Researcher: The surface this binder covers is mostly strands and their neighbouring loops, on a cupin type-2 domain-containing protein from unclassified Elusimicrobiota.

The target sequence is MKQSARFGSLAKTAFRTLGTLQVGVLVDGLKGRPISVLRIKMRPRAVHAPLWHARTSEFFTVLEGDQWAKIDGRRRHFKKGDFAFLPPGSVHGFRAGKRGVEVLAVFSPPLDLEHPDIVPQKP

The starting minibinder is SSIEEIKEYLADLASSDDDEEDLQEEAYEVLEFMAGGYGGGSSSSYDDDLSEEEVEELKQFFLEQLANR

Folding the sequences together gives this model.
């Protein structure tokens, strides 16, 4: 399937609310694209409950703010410029800092926002 | 995350110009998150959860940082 180049600016991202997140789509995974690319914001001090992806790898980097994460039982602070790669099966949960956090996230294969590859981790 | 990395975060937080009560609330919420503060059990053999003793020591460290700013 033929793919065209795509362009844009982070400054012009339209966001929609999905639960505790605001999500802006930079690259959707429609029509056979190999990745999706999302801009994700969390409100100040918000907690994102732990989850994992059954087939999807995720890369994220912090654009603004900060967050603490629990990733596969390990704690790590992420501030602007820090990144993580999360393979399938990697359990991850987050708590946004007091000014919130924004990340750029890349998913491969693409994350379908209608039926996302997200498995909640039970406590 | 090592205890030292958590102390560096807490010291940096304590140096900000925000109200001491807001900073204490933030620090305590972060420490509860690190101790497993989702209301779930703490019995995972692979978790790096902070013990109750470690949480208390880090809270005292943070209060000392606030007092010294």
């Amino acid at each position: 399937m033929k793919q065209s180049a795509r362009f844009g600016s982070l400054a012009k991202t339209a966001f929609r609310t999905l639960g505790t997140l605001q999500v802006g789509v930079l690259v959707d995974g429609l029509k056979g694209r190999p990745i999706s690319v999302l801009r994700i914001k969390m409100r100040p001090r918000a907690v994102h409950a732990p989850l994992w992806h059954a087939r999807t790898s995720e890369f994220f980097t912090v654009l603004e703010g900060d967050q603490w994460a629990k990733i596969d039982g390990r704690r790590r602070h992420f501030k602007k410029g820090d990144f993580a790669f999360l393979p399938p099966g990697s359990v991850h949960g987050f708590r946004a800092g007091k000014r919130g956090v924004e990340v750029l996230a890349v998913f491969s294969p693409p994350l379908d926002l209608e039926h996302p590859d997200i498995v909640p981790q039970k406590p | 995350s090592s205890i030292e990395e958590i102390k560096e975060y807490l010291a940096d937080l304590a140096s900000s110009d925000d109200d001491e009560e807001d900073l204490q609330e933030e620090a305590y919420e972060v420490l509860e998150f690190m101790a497993g503060g989702y209301g779930g059990g703490s019995s995972s053999s692979y978790d790096d959860d902070l013990s109750e003793e470690e949480v208390e020591e880090l809270k005292q460290f943070f209060l000392e940082q606030l007092a010294n700013r």

What is that surface like?

Modeller: It mixes aromatic side chains, such as target W68, with basic ones, including K70, R75, R95 and K98. The binder meets it with two helices and several loops. All structures here are computed, and every verdict on binding comes from assessing those predicted interfaces, not from measurement.

Researcher: What does D to E at position 48 of the binder do?

Modeller: It makes no appreciable difference in silico, so D stays. In its loop, D48 touches target G73 and hydrogen bonds through its backbone to R75. E48 keeps the charge but has no lasting contact, suggesting those interactions are dispensable at this stage.

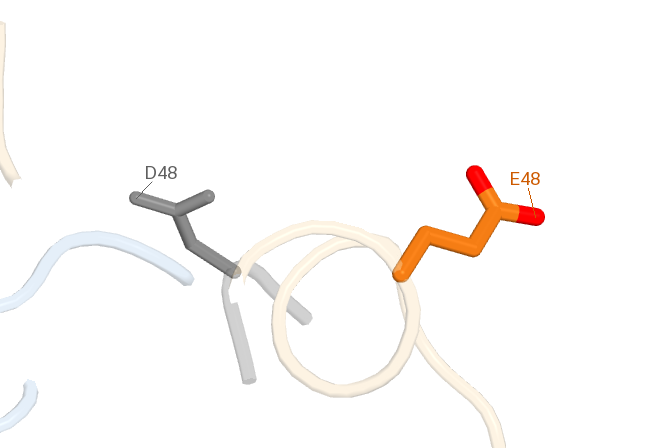
D to E at position 48, with the old side chain gray and the new one orange; target residues, blue in the close-ups, are too distant to appear here. Dashes in these pictures mark polar contacts in a single prediction; the text counts only contacts that most of the models share.

Researcher: And F to G at position 33?

Modeller: That mutant is far less likely to bind, by the model. From the second helix, F33 lies against target W68, A69, K70, F94 and R95. With glycine, no reliable pose emerges. The ring probably anchors the interface, though glycine may also weaken the helix.

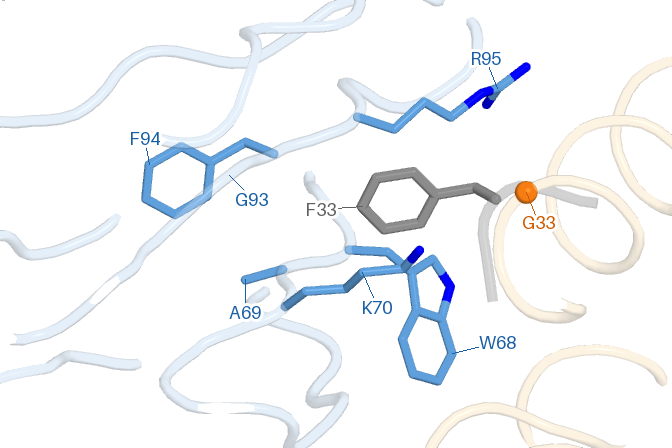
F to G at position 33, with target W68, A69, K70, G93, F94 and R95.

Researcher: How about D to P at position 18?

Modeller: The change is predicted to impair binding. Loop residue D18 forms a salt bridge with target K98, and with proline the binder's placement becomes uncertain. Proline cannot hydrogen bond to the lysine and restricts the backbone; either could matter.

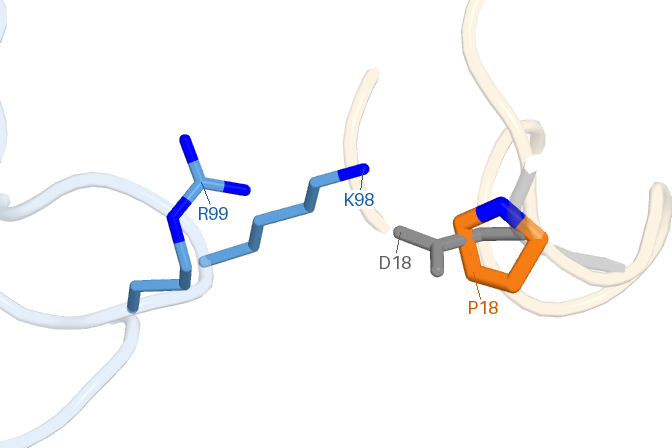
D to P at position 18, with target K98 and R99.

Researcher: What happens with M to E at position 34?

Modeller: It underperforms in silico. M34, on the second helix, rests against target W68 and R75, whereas the mutant has no dependable docking. Despite the nearby arginine, this spot seems to suit a nonpolar side chain, perhaps because shielding a carboxylate from water is costly.

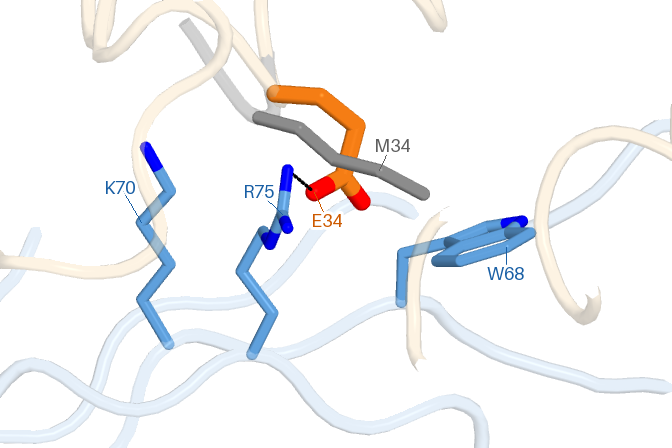
M to E at position 34, with target W68, K70 and R75.

Researcher: Next door, A to I at position 35?

Modeller: Predicted binding is essentially unchanged, and the change is dropped. This helix alanine makes no persistent target contact, and isoleucine only grazes target R75, so the added bulk finds little to fill.

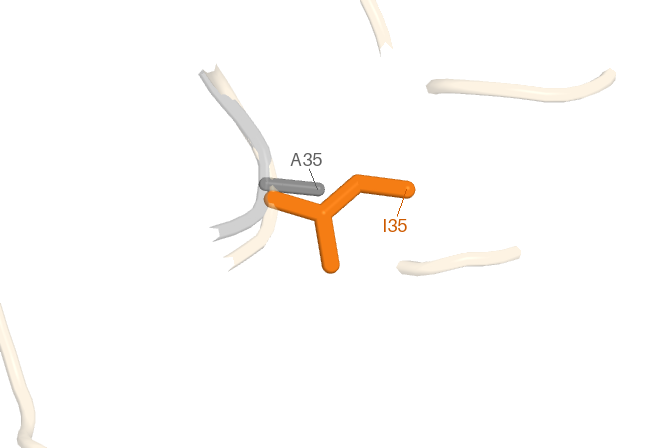
A to I at position 35, with no target residue near enough to show.

Researcher: What about S to E at position 16?

Modeller: This mutant outperforms the starting design in silico and becomes the best design so far. The loop serine has no regular partner, but glutamate forms a salt bridge with target K98. Its extra length and negative charge plausibly let it use this basic edge of the site.

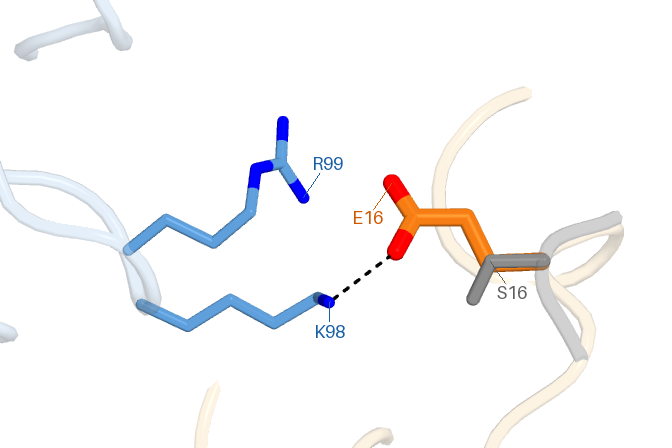
S to E at position 16, with target K98 and R99.

Researcher: On that background, M to L at position 34?

Modeller: Leucine is predicted to improve binding greatly, and it is carried forward with E16. It touches the same target residues as methionine, W68 and R75, while binder S1 gains contact with W68 and backbone hydrogen bonding to R75. The branched, less flexible side chain may fit more snugly and help seat the binder's N-terminus.

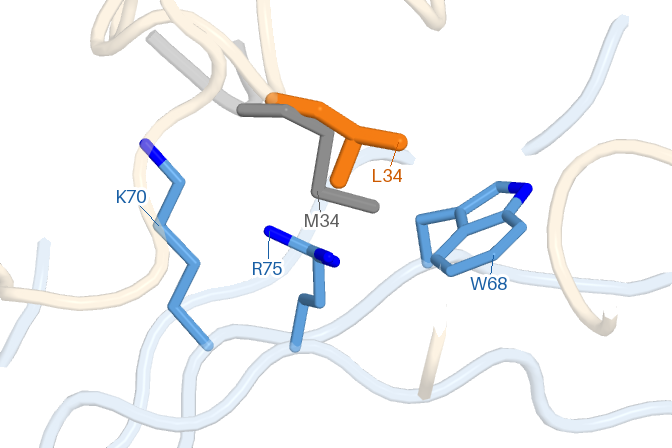
M to L at position 34, with target W68, K70 and R75.

Researcher: Does S to V at position 43 matter?

Modeller: By the model, it is about as likely to bind as the best design so far, which stands. Valine gives this previously unengaged loop position a contact with target P50, but binder S1 loses a hydrogen bond to the backbone of target R75.

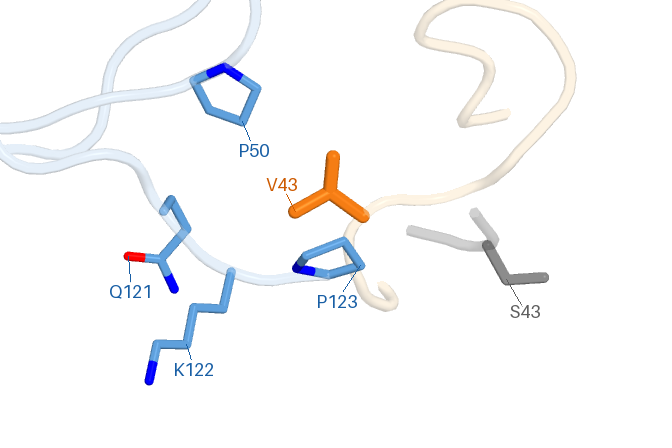
S to V at position 43, with target P50, Q121, K122 and P123.

Researcher: And L to A at position 34?

Modeller: That underperforms badly in silico. Where leucine sits against target W68 and R75, alanine merely brushes K70 and R75, and binder S1 loses contacts too. Taken with methionine and glutamate, this suggests the position needs both nonpolar character and enough bulk to reach the tryptophan.

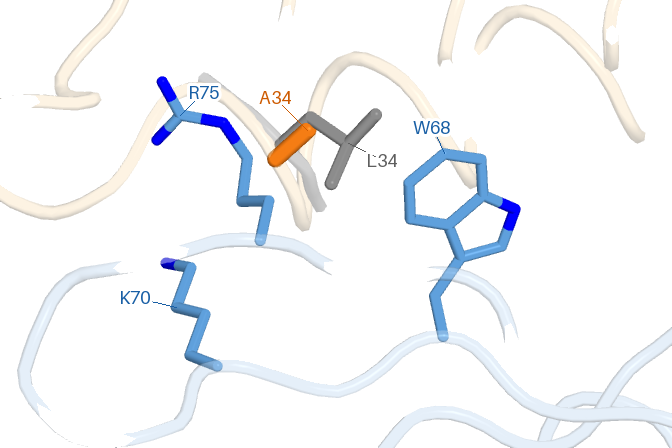
L to A at position 34, with target W68, K70 and R75.

Researcher: How does V to T at position 30 fare?

Modeller: The model makes it much less likely to bind. Like valine, threonine touches target W68 from the second helix, and it adds a hydrogen bond to R95. However, the pose shifts, and binder S1 loses its contact with W68 and backbone bonds to R75. The side chains are similar in shape, so the hydroxyl probably disturbs a patch better served by a methyl.

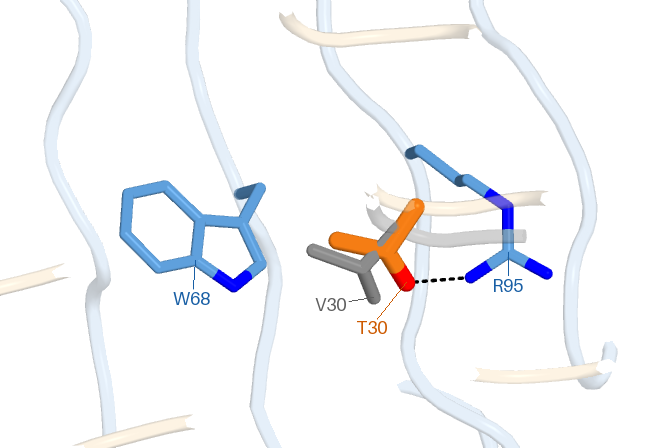
V to T at position 30, with target W68 and R95.

Researcher: What of D to Q at position 48?

Modeller: Glutamine is predicted to impair binding. In the best design so far, D48 lies against target R74 and R75 and hydrogen bonds with R75. Q48 retains only a bond from its backbone to R75, and binder S1 and I6 also lose contacts. Since glutamate was tolerated, negative charge may help beside these arginines, although that comparison used an earlier background.

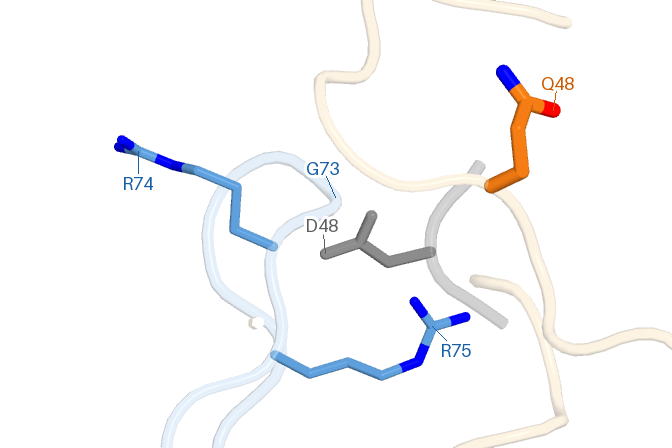
D to Q at position 48, with target G73, R74 and R75.

Researcher: Then E to D at position 26?

Modeller: The mutant performs about the same in silico and is not kept. E26, in the second helix, forms salt bridges with target R45 and R95 and reaches G97 and K98. The shorter aspartate keeps the R95 bridge and still touches R45, but gives up the rest. Binder V30 and F33 gain contacts, which may compensate.

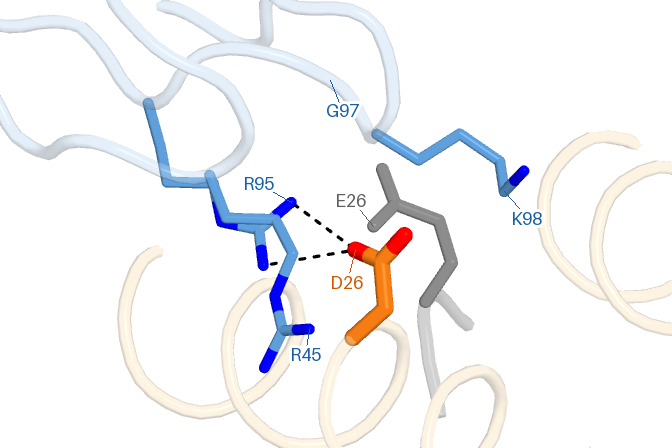
E to D at position 26, with target R45, R95, G97 and K98.

Researcher: And D to E at position 22?

Modeller: Predicted binding hardly moves, so this is left out too. On the same helix, D22 only skims target R45, while the longer glutamate forms a salt bridge with it. An exposed ion pair competes with water and may add little by itself.

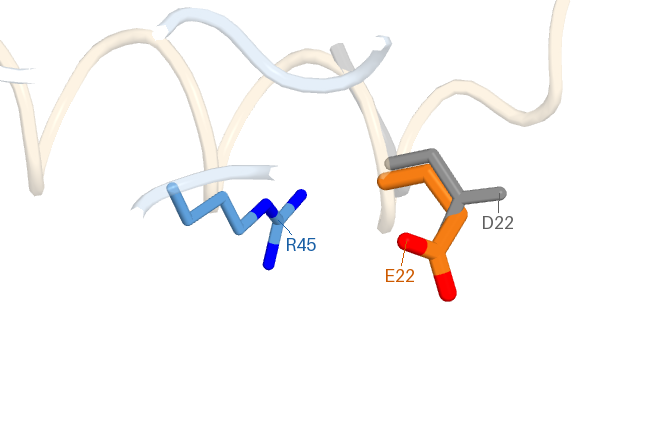
D to E at position 22, with target R45.

Researcher: What about combining S to N at position 1, I to L at position 6 and D to L at position 48?

Modeller: Together they are predicted to impair binding severely. N1 loses serine's contacts with target W68 and R75. In the first helix, L6 keeps isoleucine's contact with W68 but not with R75. L48 touches K70, G73 and R75, but lacks aspartate's charge and its bond to the R75 backbone. A loosened hold around R75 is a plausible cause, though no single change can be blamed.

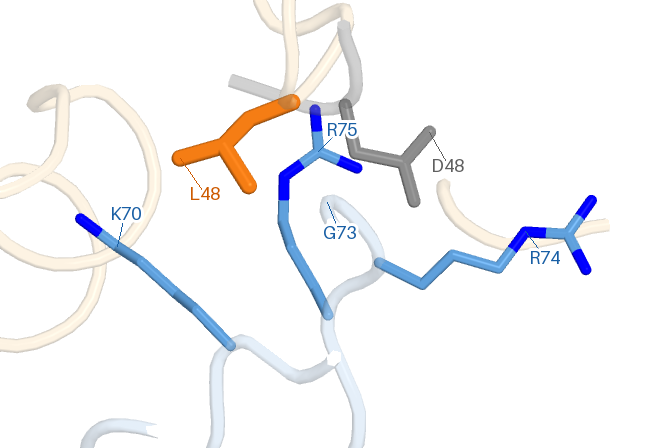
D to L at position 48, with target K70, G73, R74 and R75.

Researcher: How about Q to K at position 24?

Modeller: It is neither more nor less likely to bind, by the model, and Q stays. Neither side chain engages the target from this point on the second helix, which probably explains why a positive charge is tolerated.

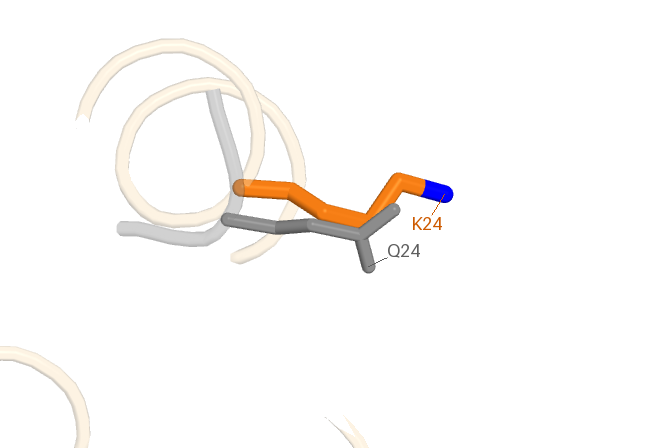
Q to K at position 24, with no target residue within drawing distance.

Researcher: And D to S at position 18?

Modeller: In silico it is level with the best design so far, which is retained. Serine replaces the salt bridge to target K98 with a hydrogen bond. With binder E16 now present, a polar partner seems sufficient here, something proline could not supply.

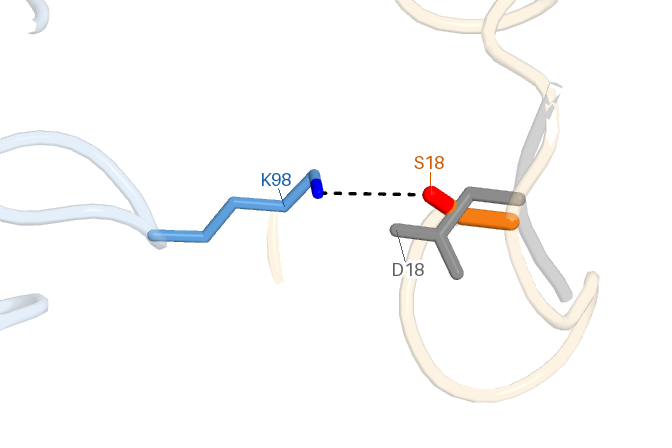
D to S at position 18, with target K98.

Researcher: What happens with D to E at position 22, E to D at position 26 and G to N at position 37 together?

Modeller: This mutant outperforms the best design so far in silico, and all three changes are kept. E22 gains a salt bridge to target R45, while D26 keeps the bridge to R95. Loop residue N37 has no lasting contact, where glycine grazed target K70. The acidic changes were each neutral alone and N37 has no separate mutant, so the contacts do not reveal which is responsible.

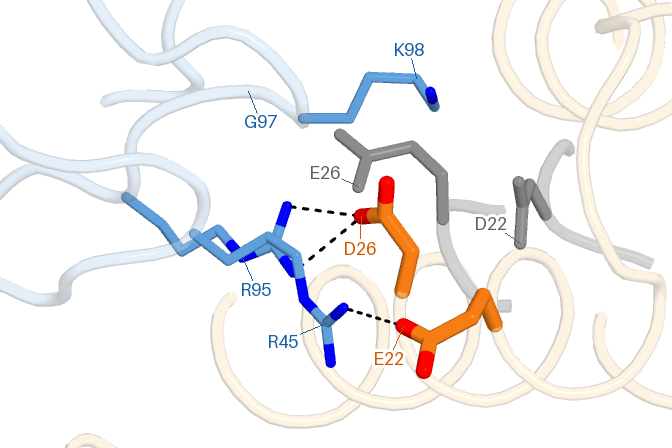
E to D at position 26 and D to E at position 22, with target R45, R95, G97 and K98.

Researcher: And D to Y at position 26, F to L at position 33 and D to S at position 48?

Modeller: That combination is far less likely to bind, by the model, and yields no trustworthy pose. It removes the acids paired with target R95 and R75, along with the ring spanning the surface around W68 and F94. Any of these losses could contribute.

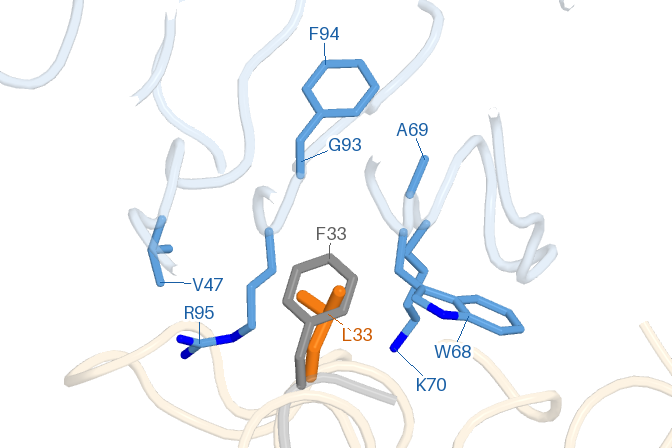
F to L at position 33, with target V47, W68, A69, K70, G93, F94 and R95.

Researcher: Which design is best overall?

Modeller: The one carrying E16, E22, D26, L34 and N37. It far outperforms the start in silico, and its interface is confidently predicted.

Its sequence is SSIEEIKEYLADLASEDDDEEELQEDAYEVLEFLAGNYGGGSSSSYDDDLSEEEVEELKQFFLEQLANR

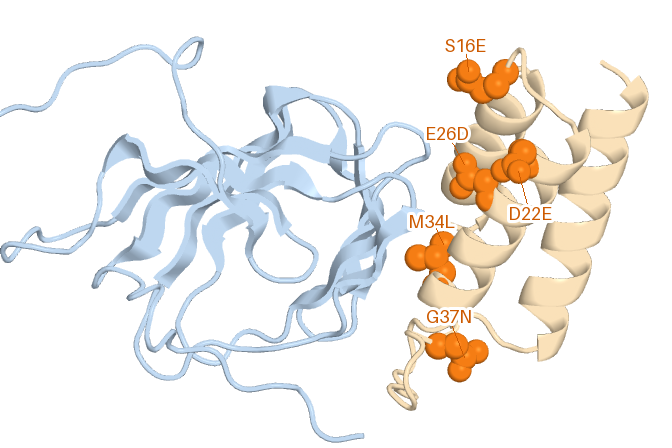
The final complex, with the target pale blue, the binder pale orange and side chains that differ from the start as orange spheres.

Researcher: So what does this target want from a binder?

Modeller: The predictions favor a nonpolar core against target W68 and its neighbours: binder F33's ring, valine at position 30 and leucine at position 34, flanked by I6 and Y9. Binder S1 and D48 hold target R75 through hydrogen bonds.

Around that core, they favor acids facing the target's basic residues. Binder E16 and D18 meet K98 and R99, while E22, E25, D26 and E29 meet R45 and R95. Individual salt bridges look negotiable, and extra contacts at positions 35 or 43 bring no clear gain.

The predictions argue against stripping the side chain from position 33, a small or charged residue at 34, a hydroxyl at 30, proline at 18 and glutamine in place of the acid at 48.